# Side chain swaps in a minibinder for streptothricin hydrolase

A lone tryptophan sits in a loop of the target, streptothricin hydrolase from Pseudovibrio, near a methionine and a lysine. Together with a second loop and the face of a helix, this stretch forms the site for an 88-residue minibinder. All structures and binding outcomes here are computer predictions, not measurements.

Target sequence: MTHNTALLIIACQNDHFPGGKFELPKQMEAATNIVQLLKDARQHHEFVIHIKHVYEDPKSPYMAEGSFGAEINKMVWPRDGEPIVTKYNFNALEGTNLRELLTDHKIDDLVICGSMTQYCIVETARATLDLGYPVTVVYDACAASCMEFRGREVSVDDVQASIMASLIFSNAAVVSTDEFLTQPH

Starting binder: MRLVKVTEADQDRIVMTLADDLETANPEEKKLIHNALELVNRAYFRDDEGNYWIPEEQYQELYQFVKNSGDTELAEYLQRVYKKVLNQ

The binder meets the site mainly through its first two helices, while two strands reach the target's Phe68. Each variant makes one or more swaps in the parent sequence, meaning the best design so far, and is compared with it.

Variant 1. As far as predicted binding goes, isoleucine in place of Met16, glutamine in place of Arg46 and tyrosine in place of Ile54 are together detrimental. In the parent sequence, Met16 on helix 1 lies against the target's Lys74 and Trp77, Arg46 on strand 2 meets its Phe68, and Ile54 on strand 3 makes no lasting contact. The variant cannot be placed reliably on the target, and no single swap can be blamed.

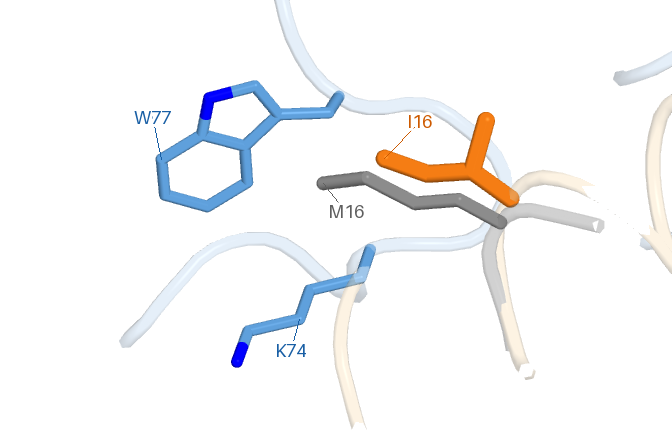
Isoleucine (orange) in place of Met16 (gray), with target residues Lys74 and Trp77 (blue). The close-ups each come from a single predicted structure, whose polar contacts are dashed; a bond that most other predictions lack is treated as absent in the text.

Variant 2. It would seem that isoleucine in place of Val15, serine in place of Arg42 and glutamate in place of Arg46 leave predicted affinity lower. Val15 normally touches the target's Lys74 and Met75, while Arg42 on helix 2 forms a salt bridge with target Glu23. Removing two arginines may upset the charge match, but no dependable complex emerges to test that idea.

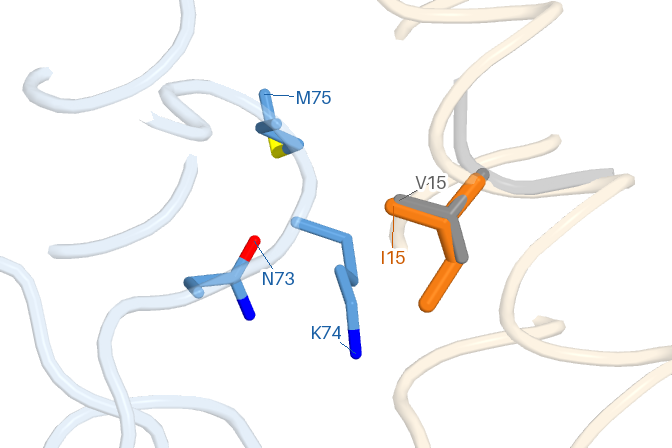
Isoleucine in place of Val15, with target Asn73, Lys74 and Met75.

Variant 3. The variant with leucine in place of the binder's Glu23 is expected to bind far more strongly than the parent sequence. This helix 1 position keeps its contact and backbone hydrogen bond with target Lys39 and now also reaches Val35, whose nonpolar side chain probably suits leucine better than a carboxylate. Elsewhere, binder Ala43 gains a backbone hydrogen bond with target Pro18, and binder Tyr44 meets target Gly19. Leu23 is carried forward.

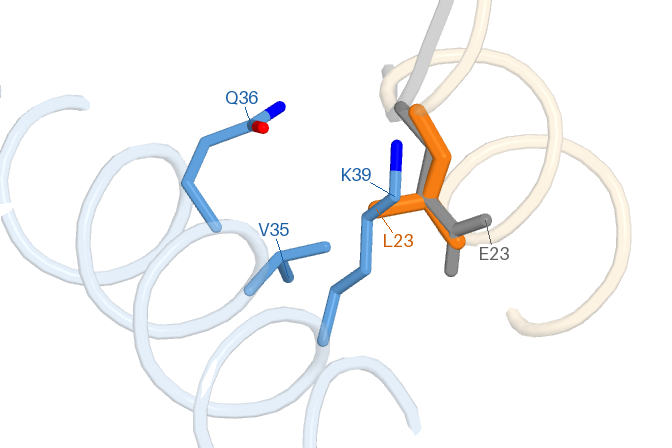
Leucine in place of binder Glu23, with target Val35, Gln36 and Lys39.

Variant 4. With isoleucine in place of Val15, tyrosine in place of Ala43 and leucine in place of Tyr44, computed affinity comes out far behind the parent sequence. Ile15 keeps valine's partners, but positions 43 and 44, where a loop enters strand 2, let go of the target's Pro18 and Gly19. That loss may outweigh the salt bridges gained with target Glu23 and Glu71, though the swaps cannot be separated.

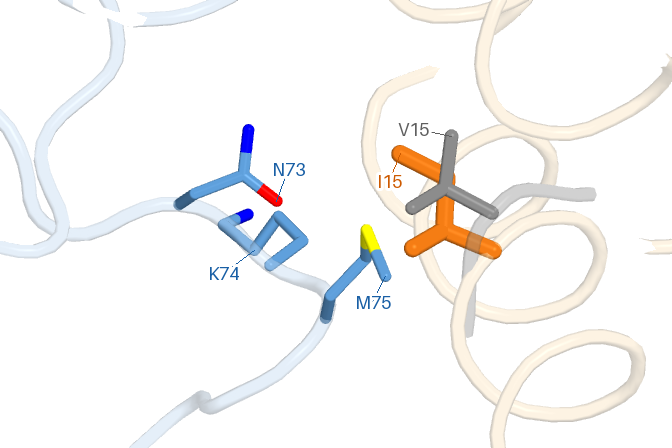
Isoleucine in place of Val15, beside target Asn73, Lys74 and Met75.

Variant 5. With phenylalanine in place of Asn41, the binder is predicted to grip the target far better. Asparagine on helix 2 offers a hydrogen bond to target Asn73, whereas the ring nestles among the target's Phe17, Pro18, Met28, Asn73 and Met75. Filling this largely hydrophobic pocket apparently more than repays the hydrogen bonds lost here and at binder positions 23 and 43. Phe41 joins Leu23 in the parent sequence.

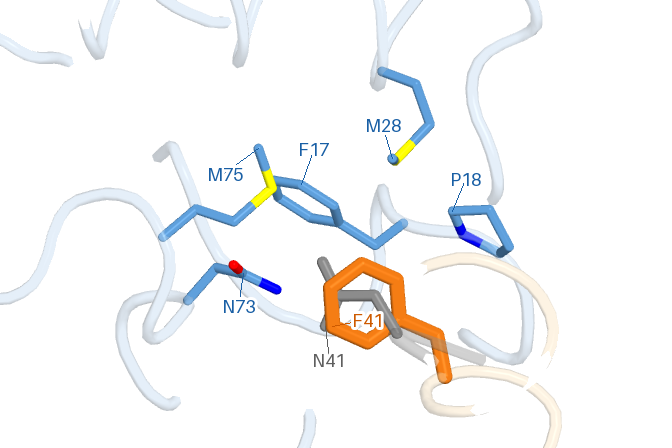
Phenylalanine in place of Asn41, with target Phe17, Pro18, Met28, Asn73 and Met75.

Variant 6. Modelled affinity with glutamate back in place of Leu23 stands below that of the parent sequence. The side chain still touches target Lys39 but gives up Val35 and Gln36. This reversal supports the idea that nonpolar packing on the target helix is worth more than a negative charge near its lysine.

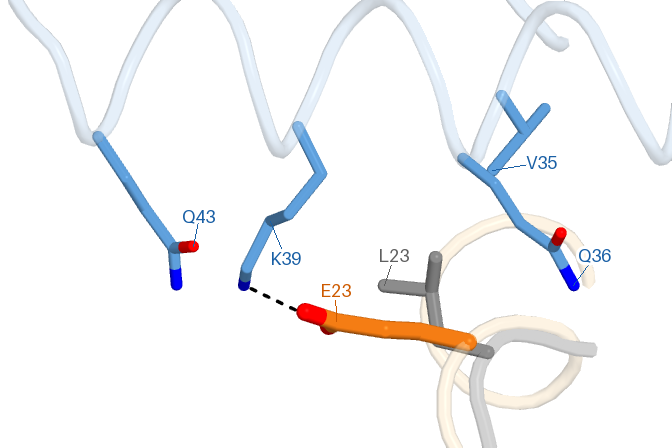
Glutamate in place of Leu23, with target Val35, Gln36, Lys39 and Gln43.

Variant 7. For predicted binding, phenylalanine in place of Ala19, methionine in place of Leu23 and glutamate in place of Phe41 are severely detrimental. No trustworthy bound arrangement is found. Plausible causes include a charge in the hydrophobic pocket and a bulky ring where alanine meets target Met75, but their shares are unknown.

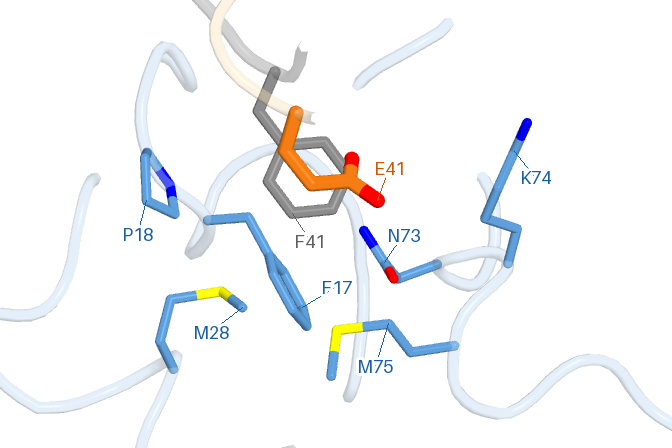
Glutamate in place of Phe41, with target Phe17, Pro18, Met28, Asn73, Lys74 and Met75.

Variant 8. Arginine in place of Glu8 seems to leave computed affinity about where it was. The glutamate on helix 1 has no steady partner, while arginine reaches target Phe68 and forms a salt bridge with Glu71. It also brings positive charge close to target Lys74, and binder Met16 slips off target Trp77, so gains and costs may cancel. The swap is not kept.

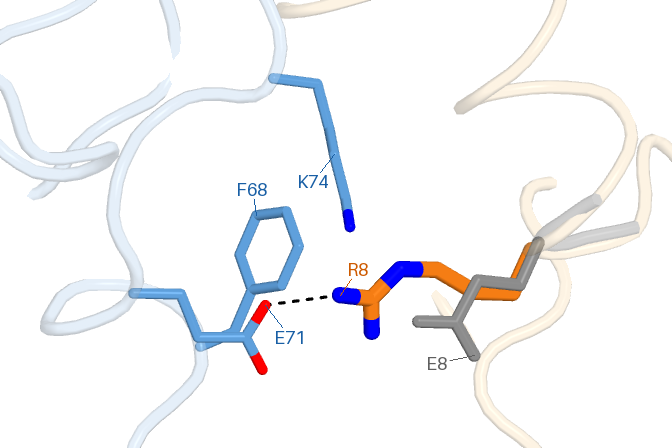
Arginine in place of Glu8, with target Phe68, Glu71 and Lys74.

Variant 9. The variant with tyrosine in place of Leu22 is expected to bind more weakly than the parent sequence. Either residue on helix 1 rests against target Thr32, but with tyrosine present, binder His34 loses its hydrogen bond to that threonine. The larger ring may disturb its neighbor.

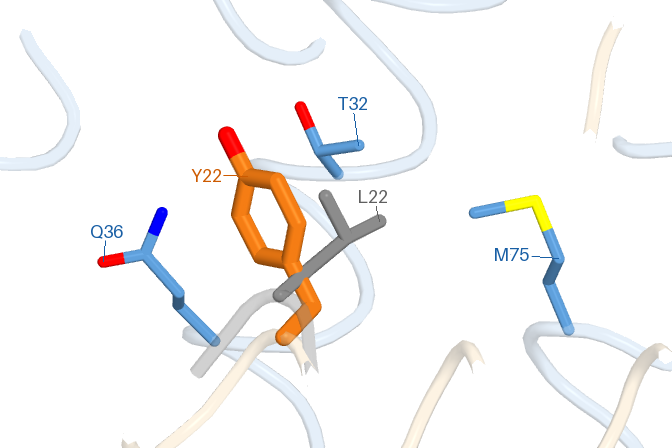
Tyrosine in place of Leu22, with target Thr32, Gln36 and Met75.

Variant 10. With histidine in place of Arg42, predicted affinity comes out far behind the parent sequence. Arginine lies against target Pro18 and pairs with target Glu23. Histidine is shorter and mostly uncharged, so it probably cannot sustain that salt bridge, although the variant's position on the target is too uncertain to tell.

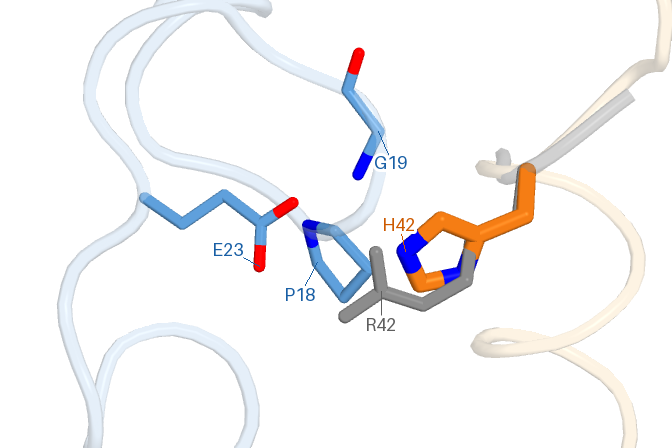
Histidine in place of Arg42, overlaid on the parent's pose, with target Pro18, Gly19 and Glu23.

Variant 11. With arginine in place of Tyr52, the modelled binder grips about as well as before. Both side chains lean on target Phe68 from strand 3, suggesting that arginine's long chain and flat tip can stand in for a ring. Binder Phe41 loses touch with target Asn73 at no evident cost. Tyr52 stays.

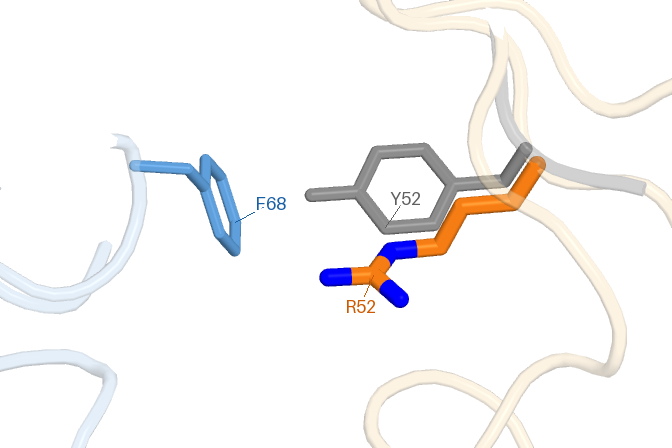
Arginine in place of Tyr52, with target Phe68.

Variant 12. Computed affinity with glutamate in place of Phe41, now as a lone swap, stands far below that of the parent sequence. Glutamate hydrogen bonds to target Asn73 and touches Pro18 and Met28, but abandons Phe17 and Met75. Binder Tyr52 also leaves target Phe68. A hydrogen bond is probably poor compensation for putting a charge among nonpolar side chains.

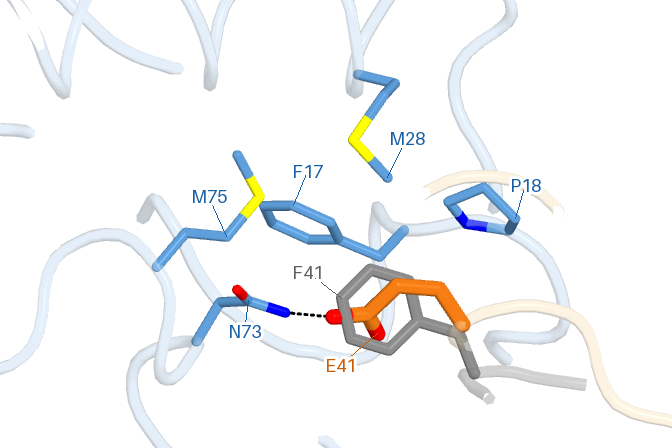
Glutamate in place of Phe41, with target Phe17, Pro18, Met28, Asn73 and Met75.

Variant 13. As far as predicted binding goes, lysine in place of Tyr82 is neutral. Neither residue on helix 4 makes lasting contact with the target, which likely explains why so different a side chain matters so little. The parent sequence is unchanged.

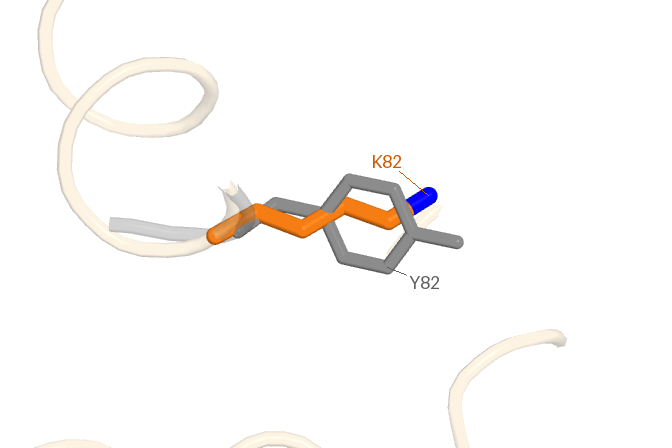
Lysine in place of Tyr82, with no target residue near enough to draw.

Variant 14. It would seem that methionine in place of Ala19 leaves modelled affinity far lower. This helix 1 position keeps target Met75 and adds Val35, and binder Gln11 gains a hydrogen bond to target Lys74, but binder Met16 comes away from target Trp77. The longer side chain may wedge the helix out of place, so extra contacts need not mean a better fit.

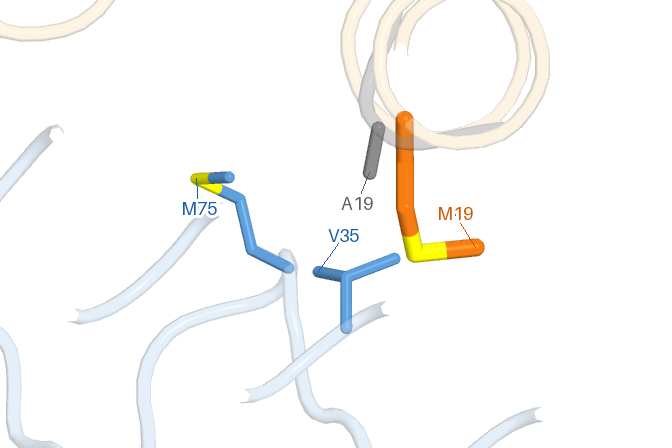
Methionine in place of Ala19, with target Val35 and Met75.

Variant 15. The variant with lysine in place of Glu38 is predicted to bind far more weakly than the parent sequence. Both residues touch target Pro18 from helix 2. Binder Phe41 loses target Asn73, but that also happens harmlessly in variant 11, so the contacts do not explain the drop. An unfavorable positive charge one turn from binder Arg42 is a possibility.

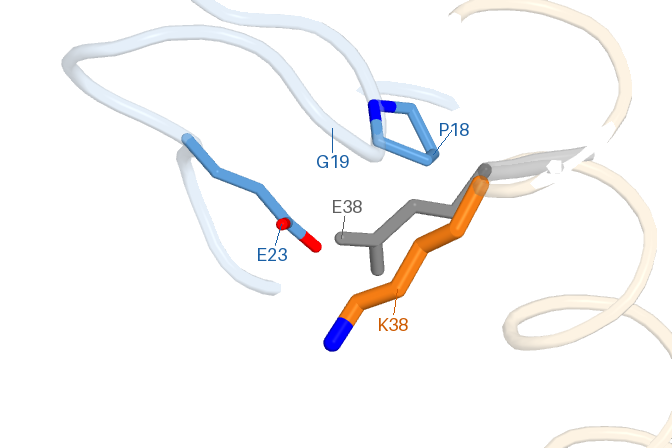
Lysine in place of Glu38, with the parent overlaid on the new pose, beside target Pro18, Gly19 and Glu23.

Variant 16. With lysine in place of Gln58, computed affinity comes out roughly even with the parent sequence. This helix 3 position has no steady target partner before or after, so the added charge presumably has little to act on. Gln58 stays.

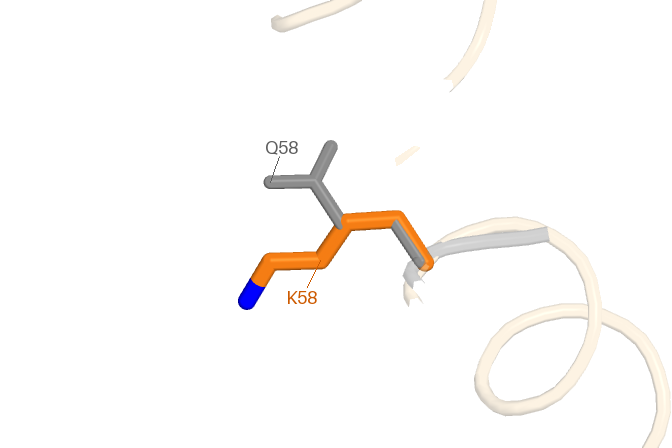
Lysine in place of Gln58, with no target residue near enough to draw.

Variant 17. With tryptophan in place of His34, tyrosine in place of Arg42 and phenylalanine in place of Tyr52, the binder is expected to grip worse. Trp34 on helix 2 keeps target Met28 and the hydrogen bond to Thr32 while adding Glu29, and Phe52 still meets target Phe68. Tyr42 covers target Pro18 and Gly19 but trades the salt bridge with target Glu23 for a hydrogen bond. That trade is a reasonable suspect given variant 10, though it is not isolated here.

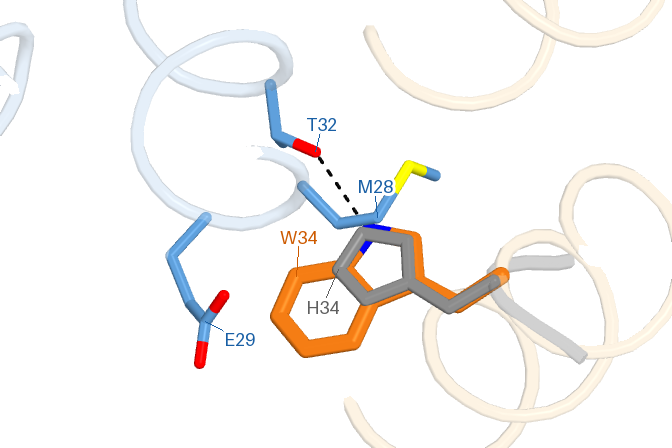
Tryptophan in place of His34, with target Met28, Glu29 and Thr32.

Variant 18. With tyrosine in place of Gln11, threonine in place of Lys30 and serine in place of Val85, predicted affinity stands above that of the parent sequence. Tyr11 on helix 1 only grazes target Phe68 and Lys74, where glutamine has no steady contact. Position 30 on helix 2 gives up target Thr32, and position 85 on helix 4 stays out of the interface. These contacts do not clearly explain the gain, and all three swaps are kept as a group.

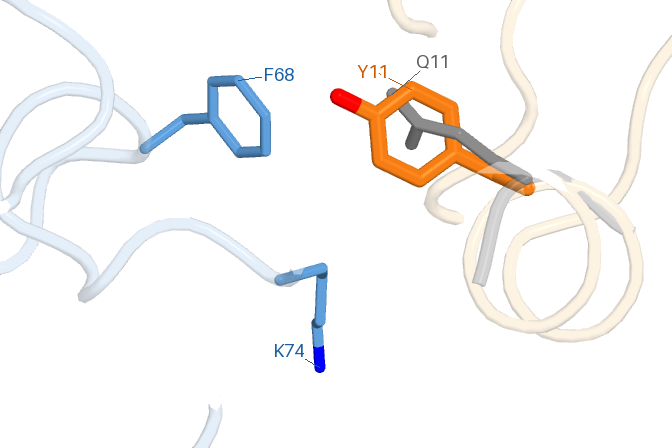
Tyrosine in place of Gln11, with target Phe68 and Lys74.

Variant 18 is the best design overall. It carries Tyr11, Leu23, Thr30, Phe41 and Ser85, has a confidently modelled interface, and is predicted to bind far better than the start.

Final binder: MRLVKVTEADYDRIVMTLADDLLTANPEETKLIHNALELVFRAYFRDDEGNYWIPEEQYQELYQFVKNSGDTELAEYLQRVYKKSLNQ

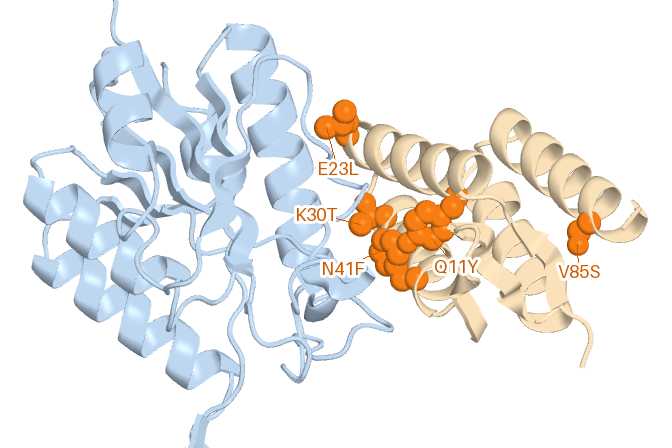
The final complex, with the target pale blue, the binder pale orange and side chains that differ from the start as orange spheres.

The predictions favor two hydrophobic anchors on the binder: phenylalanine at position 41, in the pocket lined by target Phe17, Pro18, Met28 and Met75, and leucine at 23, against target Val35, Gln36 and Lys39. They also favor arginine at 42 to pair with target Glu23, glutamate at 38 beside target Pro18, a small alanine at 19 against target Met75, and leucine at 22 on target Thr32. Binder Asp12, Val15, Met16, His34, Leu37 and Arg46 add supporting contacts, though none is tested alone.

Positions 8, 52, 58 and 82 tolerate the positive residues tried, with no predicted gain. The swaps to avoid are those that put glutamate at either anchor, add bulk at 19 or 22, reverse the charge at 38 or remove the arginine at 42.